# Side-chain replacements in a minibinder against an ATP synthase subunit

The target is the ATP synthase F1 complex delta/epsilon subunit N-terminal domain-containing protein from a Candidatus Saccharibacteria bacterium.

Target sequence: MAFGKKKAAVAPKEEAKPQKKEELKDEKGKPLMHVKVYAPFKNYFDEPAYSISAENHTGPFDILPRHHNFMTLMSACEMKIVAPTGDKTIRITRAVMHVKADQVVVFLDV

Starting minibinder sequence: SSPAEVKAARLEAIKMMNRLGDRGLLNNPRVKQFIRGQLPLFKDVHDPEVRRQAEAFLRRVREENITGLSLDDPQ

Folding the sequences together gives this model.
């Protein structure tokens, strides 16, 4: 469909070249996704990650690389990010998470 | 995701955008980034309440002279 990152073979007019539209992987070939967690006045995380664990109205859930498009309102939880740089925990009161094309963007309502 | 869950998520995102506006944050670059991520989703939902709330938010953006948050007319 139109939101796949696999369309980067076509960049006729603006971007110098598509970067990271290939599946992100670590040095051993383990899949990664790019995760950004931010709020109006602070960036909390902006790195590749192996997984995110969080909660929404249906309970706990995980996001892994290659997850299809997904948007949810996160419930209060301790969001856990497993990453090459180490595990991170970010306390969430309320947030919007958007997953698309191996990118996860979380905006915190603080 | 059911249609009801999609509708609820959109309405809650609009509420968050309005709370950010009430705090005077619509010119904040990160807030603009968040809102720009939501705008295409409003075009994809034909629910009358979501559309009305999204249009009200965009009217607020215009009245407050906030730049960089325009939504093109429907195609």
């Amino acid at each position: 469909m139109a939101f796949g990152k696999k369309k980067a073979a076509v960049a006729p007019k603006e971007e110098a070249k598509p970067q990271k539209k290939e599946e992100l992987k670590d040095e051993k070939g383990k899949p990664l996704m790019h995760v950004k967690v931010y709020a109006p006045f602070k960036n909390y995380f902006d790195e590749p990650a192996y997984s995110i664990s969080a909660e929404n109205h249906t309970g706990p859930f995980d996001i892994l690389p290659r997850h299809h498009n997904f948007m949810t309102l996160m419930s209060a939880c301790e969001m856990k990010i497993v990453a090459p740089t180490g595990d991170k925990t970010i306390r969430i009161t309320r947030a919007v998470m958007h997953v698309k094309a191996d990118q996860v963007v979380v905006f915190l309502d603080v | 995701s059911s249609p009801a869950e999609v509708k609820a998520a959109r309405l809650e995102a609009i509420k968050m955008m309005n709370r950010l506006g009430d705090r005077g944050l619509l010119n904040n670059p990160r807030v603009k980034q968040f809102i720009r991520g939501q705008l295409p989703l409003f075009k994809d939902v034909h629910d009358p309440e979501v559309r009305r709330q999204a249009e009200a938010f965009l009217r607020r953006v215009r009245e407050e002279n906030i730049t960089g948050l325009s939504l093109d007319d429907p195609q």

All structures and effects on binding described here come from computation, not measurement.

1. The first step changes binder Glu5 to Thr in the first helix, where the glutamate grazes target His57. The predicted change in binding is a decrease. Threonine finds no steady contact, and binder Gln33 leaves target Tyr38, although binder Glu12 gains a salt bridge to target Arg94. Lost reach or negative charge may be responsible. The starting sequence remains the working design.

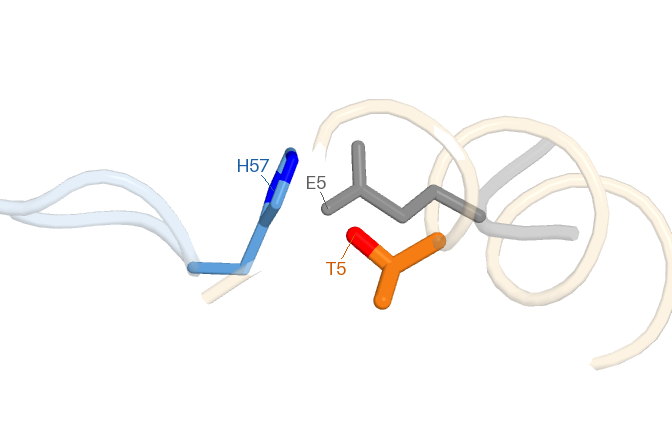
Glu5 to Thr near target His57, with the old binder laid onto the new pose; in close-ups the old side chain is gray, the new one orange and target residues blue. Here and below, any dashes link polar atoms that lie close in one sampled model; some don't hold up in repeat predictions, and the text doesn't count them.

2. Binder Leu41, in the second helix and just within reach of target Met71, becomes Ile. Modelled binding moves neither up nor down to any clear degree. Isoleucine brushes the same methionine, so this marginal contact seems indifferent to how the side chain branches. Leucine stays.

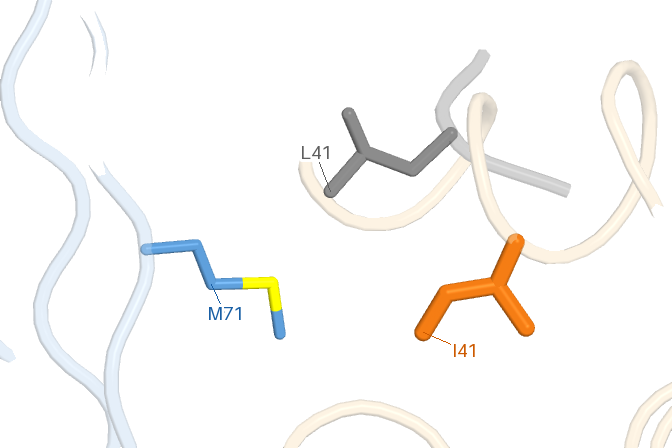
Leu41 to Ile beside target Met71.

3. Two replacements enter the first helix: Glu12 to Arg, at a position resting on target Leu73, and Leu20 to Ile, at one resting on target Phe107. The binder is predicted to bind much less tightly. Both contacts survive, but the arginine also lies against target Arg94, bringing two positive charges together. Repulsion is a plausible cause, though isoleucine's lower helix preference could contribute. Neither is kept.

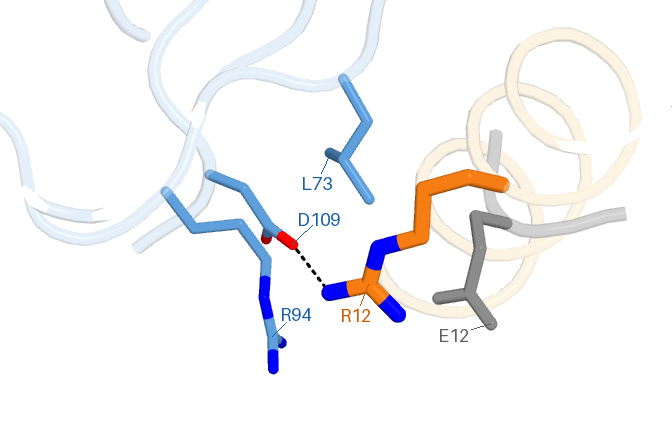
Glu12 to Arg among target Leu73, Arg94 and Asp109.

4. This step combines Ala9 to Met in the first helix with Phe34 to Tyr in the second. The alanine scarcely reaches target Met71, while the phenylalanine lies on target Val96 and Phe107 and hydrogen-bonds through its backbone to target Tyr38. The computed change in binding is a large increase. In a shifted pose, Met9 nestles against target Met71, Thr72, Leu73 and Val96. Tyr34 contacts target Tyr38, Ala39, Pro40 and Phe107 and hydrogen-bonds to the backbone of target Leu108. Fuller hydrophobic packing and a polar anchor probably help, but their shares cannot be separated. Both replacements enter the working design.

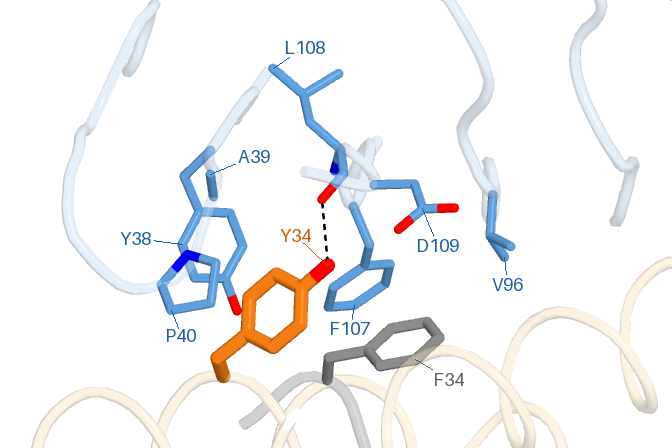
Phe34 to Tyr with target Tyr38, Ala39, Pro40, Phe107 and Leu108.

5. The binder next receives Glu12 to Gln and Tyr34 to Gln. Glu12 now touches target Leu73 and Arg94, close to the like charge of target Asp109, and Tyr34 holds the contacts just described. Modelled binding moves sharply downward. Gln12 hydrogen-bonds to target Asp109, which looks favorable. Gln34 keeps the tyrosine's packing partners but trades the bond to target Leu108 for one to the backbone of target Ala39. Losing the ring and its anchor may outweigh any benefit at position 12. The pair is discarded.

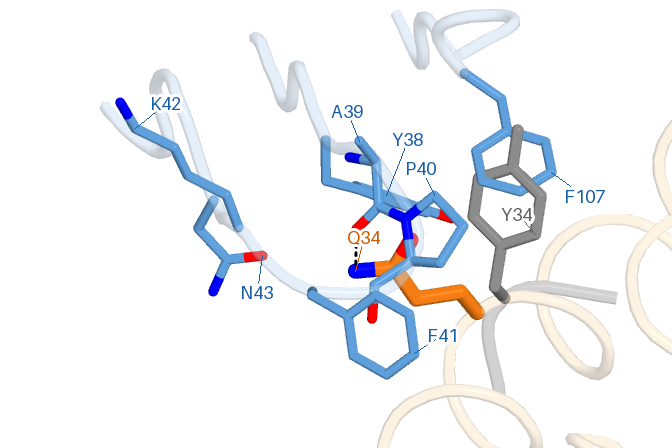
Tyr34 to Gln with target Tyr38, Ala39, Pro40 and Phe107.

6. Glu5 to Arg is paired with Arg19 to Gln, both in the first helix. In the working design, Glu5 hydrogen-bonds to target Asn56 and Thr72, and Arg19 forms a salt bridge with target Asp109. The binder is expected to bind far less tightly. Arg5 has no lasting partner, Gln19 lies on target Phe107, and the shifted pose takes binder Met9 off target Thr72 and Leu73. Removing polar ties at both ends of the helix probably unsettles it. Neither is adopted.

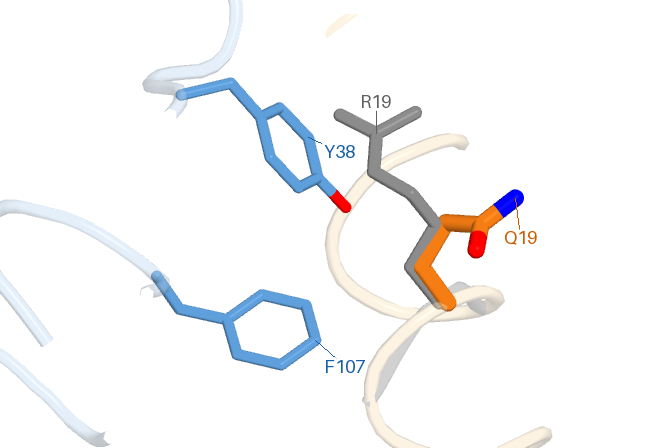
Arg19 to Gln near target Tyr38 and Phe107, with the old binder laid onto the new pose.

7. The replacements are Arg23 to Glu in the first helix and Val31 to Ala in the second. The arginine skims target Val110, and the valine rests on target Phe41. The predicted change in binding is a large decrease. Neither new residue holds a contact. Alanine is presumably too short to cover the phenylalanine, and glutamate may be unwelcome near the target's acidic C-terminus. The working design stands.

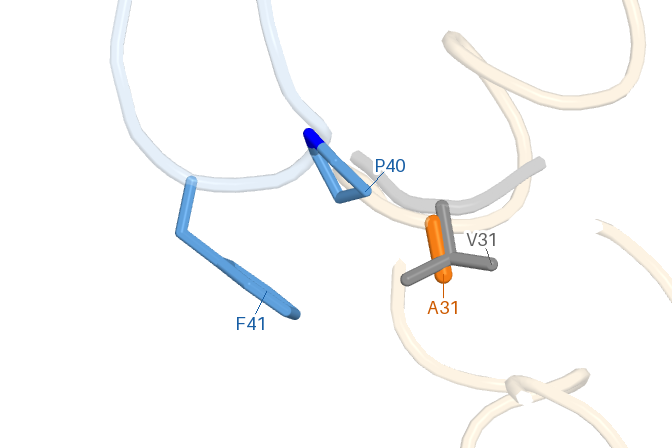
Val31 to Ala near target Pro40 and Phe41.

8. Met16 to Ser accompanies Arg23 to Asp in the binder's first helix. Met16 lies against target Phe107 and Asp109, while Arg23 has only its faint contact with target Val110. Computed binding falls steeply. The binder adopts a different pose, with Ser16 on target Pro40 and Asp23 forming a salt bridge to target Lys36 and a hydrogen bond to target Tyr38. These bonds apparently fail to compensate for the original fit, and both replacements are dropped.

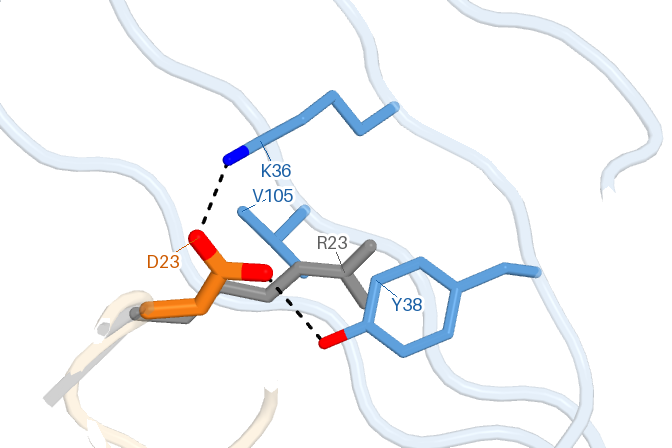
Arg23 to Asp with target Lys36, Tyr38 and Val105, the old binder laid onto the new pose.

9. A single replacement, Met16 to Tyr, alters the binder's contact with target Phe107 and Asp109. The binder is predicted to hold the target much less tightly. Tyrosine touches target Arg94, Ala95, Val96 and Asp109 and hydrogen-bonds to the Ala95 backbone, but the pose shifts and binder Met9 loses target Val96. The rigid ring may gain its contacts at its neighbors' expense, where flexible methionine fits among them. Met16 stays.

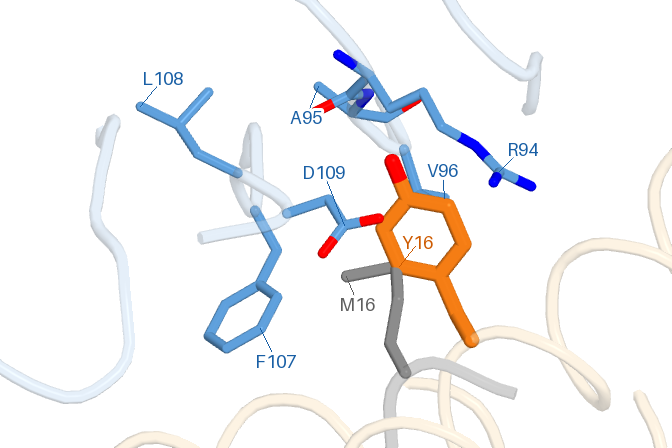
Met16 to Tyr with target Arg94, Ala95, Val96 and Asp109.

10. Glu5 to Leu and Tyr34 to Arg are made together. The glutamate bonds to target Asn56 and Thr72, and the tyrosine sits between target Pro40 and Phe107, bonded to the Leu108 backbone. The computed change in binding is a large decrease. No reliable pose emerges, so new contacts cannot be assigned. Leucine cannot make side-chain hydrogen bonds, and arginine brings charge to a largely nonpolar site; either could matter. Neither is retained.

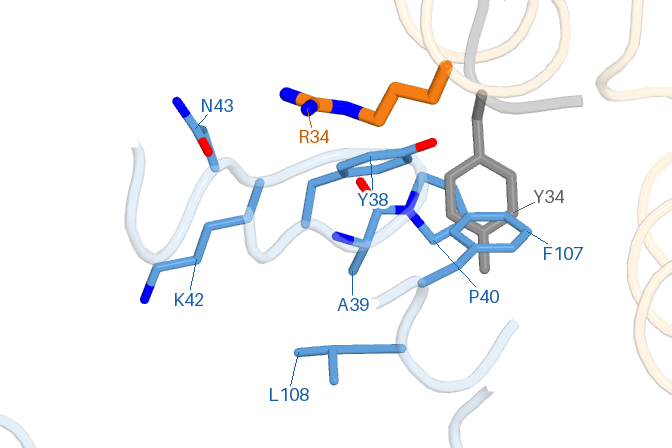
Tyr34 to Arg, tentatively placed near target Tyr38, Pro40, Phe107 and Leu108.

11. Binder Tyr34, with the same ring contacts and backbone bond, changes to His. Modelled binding moves downward. Histidine lies on target Val96 and Phe107, much as the original phenylalanine does, and lacks the bond to target Leu108. The pose shifts, and binder Met9 loses target Thr72 and Val96. An aromatic ring alone therefore seems insufficient, and the tyrosine is kept.

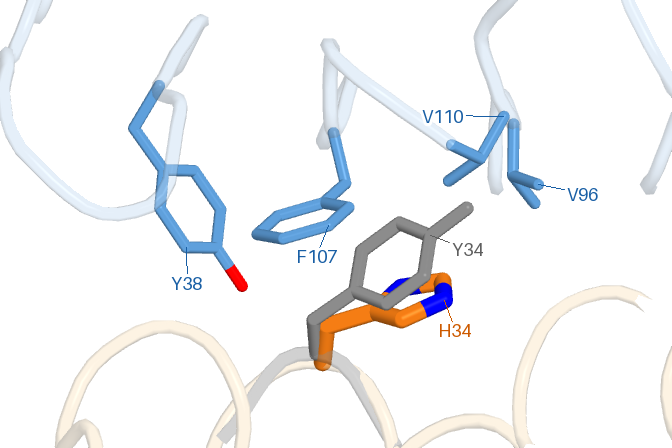
Tyr34 to His with target Tyr38, Val96 and Phe107, the old binder laid onto the new pose.

12. The step is Met9 to Arg, at the binder position packed against target Met71, Thr72, Leu73 and Val96. The binder is expected to bind far less tightly. In a shifted pose, the arginine leaves all four residues and only brushes target Phe41. This mostly hydrophobic patch probably cannot accommodate a charge, even on a long, flexible side chain. Methionine remains.

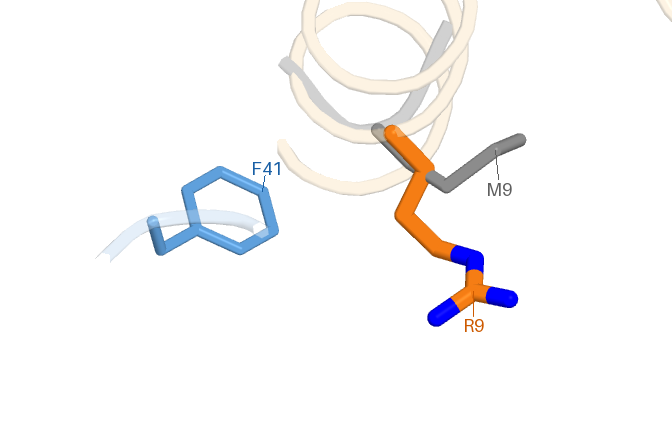
Met9 to Arg near target Phe41, with the old binder laid onto the new pose.

13. Glu5 to Asp is combined with Asn28 to Ser, in the loop between the binder's helices. Glu5 bonds to target Asn56 and Thr72, and Asn28 rests on target Phe41. Predicted binding shows essentially no change. The shorter acid hydrogen-bonds to target His57 instead, while serine keeps a light touch on Phe41. Preserving the acid at one position and a small polar group at the other may be enough. The working design is unchanged.

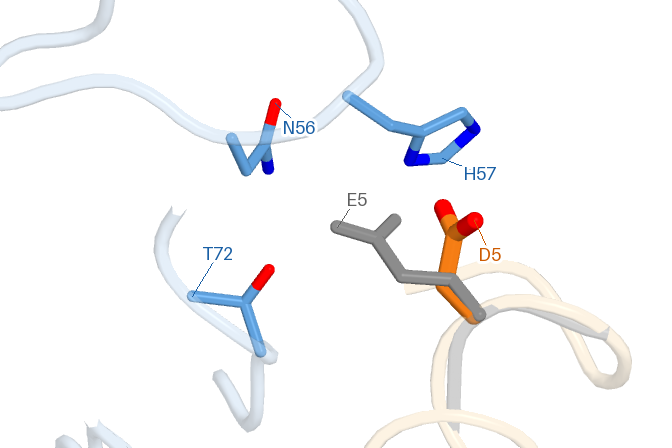
Glu5 to Asp with target Asn56, His57 and Thr72.

14. Tyr34 to Val changes the second-helix residue that contacts target Tyr38, Ala39, Pro40, Phe107 and Leu108. Computed binding moves far downward. Valine retains only Phe107, and as the pose shifts, binder Met9 comes off target Met71 and Thr72. Hydrophobicity without the tyrosine's reach and hydroxyl appears inadequate, so valine is rejected.

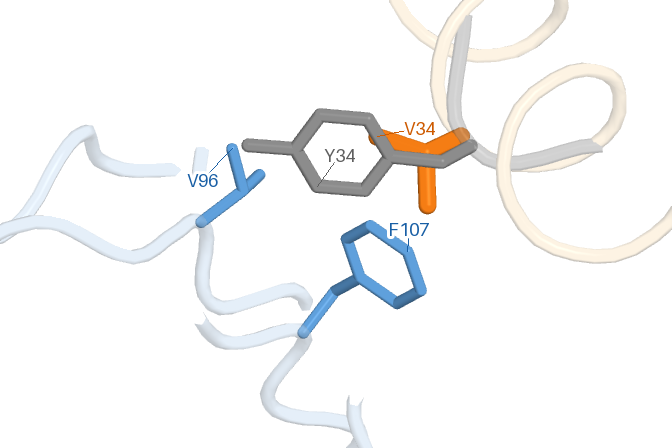
Tyr34 to Val near target Val96 and Phe107, with the old binder laid onto the new pose.

15. In the binder's loop, Asn28 to Leu alters the residue lying on target Phe41. The binder is predicted to bind much less tightly. Leucine still rests on Phe41, so the local contact does not explain the result. The pose shifts, however, and binder Met9 loses target Val96. The loop may need a small polar residue to keep its shape, consistent with the tolerance of serine. Asn28 stays.

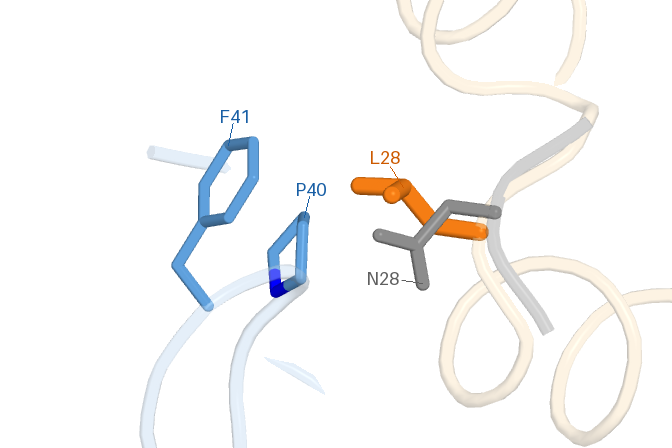
Asn28 to Leu near target Pro40 and Phe41, with the old binder laid onto the new pose.

16. Binder Gln33, in the second helix and grazing target Tyr38, becomes Lys. The modelled change in binding is negligible. Lysine makes no persistent contact, suggesting that this position contributes little to the interface. Glutamine is retained.

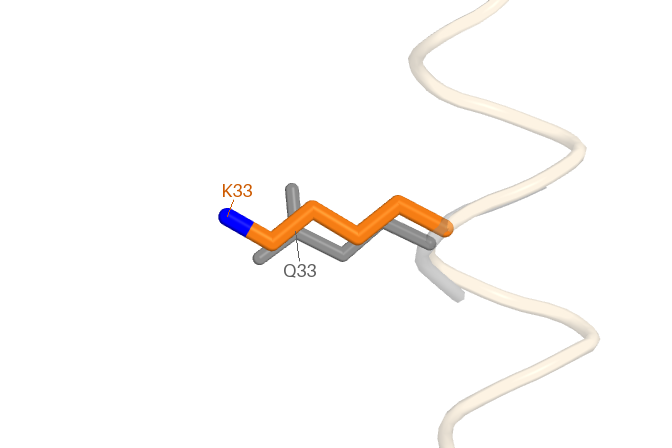
Gln33 to Lys, with no target residue close enough to be drawn.

17. Glu12 to Tyr changes the first-helix residue that touches target Leu73 and Arg94 near the negative charge of target Asp109. Computed binding moves upward. Tyrosine packs against all three and hydrogen-bonds to Asp109. Binder Met16 exchanges target Phe107 for Val96 and Val110, and binder Arg19 gains a bond to the Val110 backbone. A neutral ring probably suits a site flanked by both charges, covering the leucine while relieving repulsion. Tyr12 joins the working design.

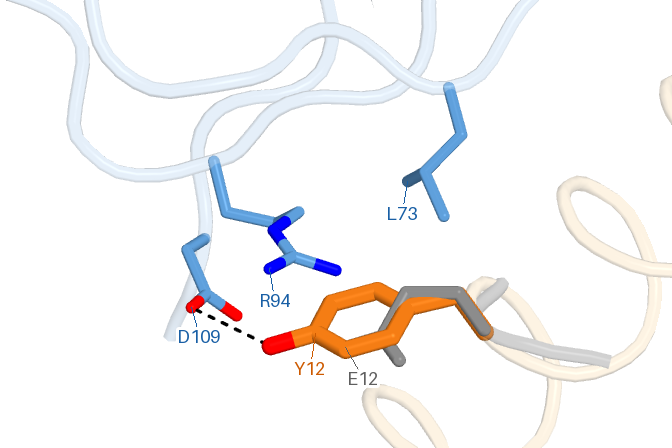
Glu12 to Tyr with target Leu73, Arg94 and Asp109.

18. Arg23 to Met in the first helix is paired with Leu25 to Phe in the loop. The old residues only skim target Val110 and Phe41, respectively. The binder is expected to bind far less tightly. No dependable pose is found, and the loss of such faint contacts hardly explains the outcome. An effect on the binder's own shape is possible. Both are discarded.

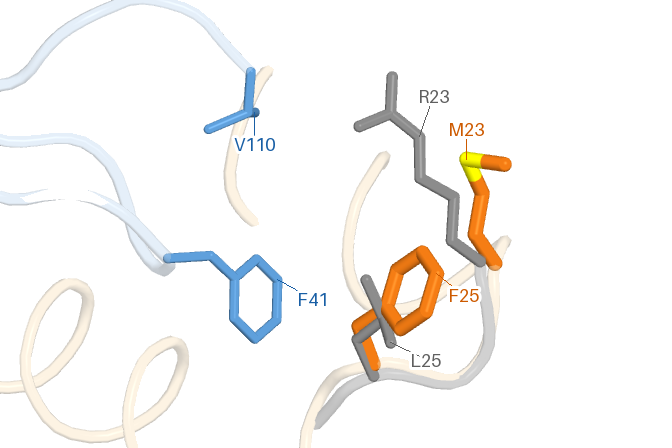
Arg23 to Met and Leu25 to Phe near target Phe41 and Val110, with the variant laid onto the earlier design's pose.

19. Met9 to Arg is now made with Tyr12 present, the methionine still lying on target Met71, Thr72, Leu73 and Val96. The predicted change in binding is a large decrease. The binder takes a different pose in which arginine has no steady partner, again suggesting that the patch excludes charge. Met9 is kept.

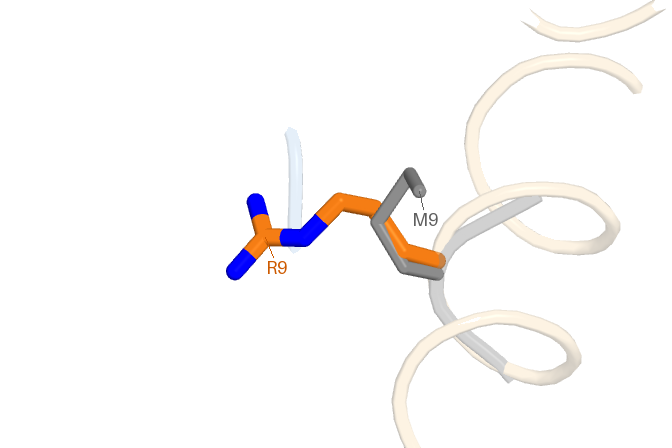
Met9 to Arg, with the old binder laid onto the new pose and no target residue close enough to be drawn.

The best design overall comes from step 17 and carries Ala9 to Met, Glu12 to Tyr and Phe34 to Tyr. It is predicted to bind far better than the starting design, with a confidently modelled interface.

Final sequence: SSPAEVKAMRLYAIKMMNRLGDRGLLNNPRVKQYIRGQLPLFKDVHDPEVRRQAEAFLRRVREENITGLSLDDPQ

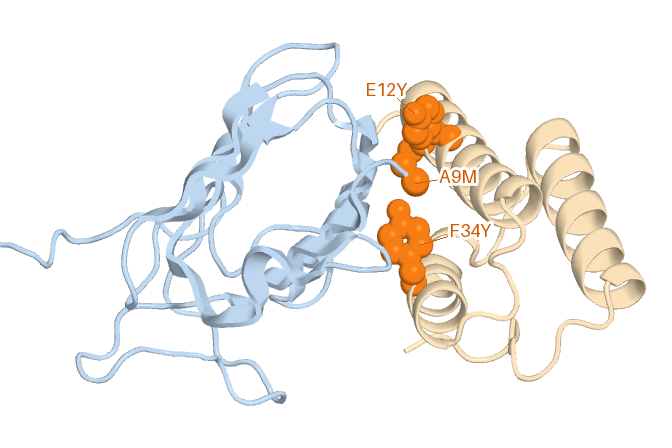
The whole final complex, with the target pale blue, the binder pale orange and side chains that differ from the start as orange spheres.

Against this target, the predictions favor an interface built on binder positions 9, 12, 16 and 34. Position 9 suits methionine, which covers the patch formed by target Met71, Thr72, Leu73 and Val96. Position 12 suits tyrosine, lying on target Leu73 and Arg94 and bonding to Asp109. Position 16 prefers flexible methionine to a bulky ring. Position 34 calls for tyrosine, whose ring lies against target Pro40 and Phe107 while it hydrogen-bonds to the Leu108 backbone.

Around this core, the predictions favor an acid at binder position 5, near target Asn56, His57 and Thr72, and a small polar residue at 28. Binder Arg19, paired with target Asp109, and binder Val31, on target Phe41, seem worth keeping, as do binder Arg23 and Leu25, although these four were changed only alongside other residues. Binder positions 33 and 41 tolerate the modest replacements tried. The predictions disfavor charge at 9, smaller residues at 34, leucine at 28 and probably a positive charge beside target Arg94. They also warn against gaining local contacts at the cost of pulling binder Met9 from its patch.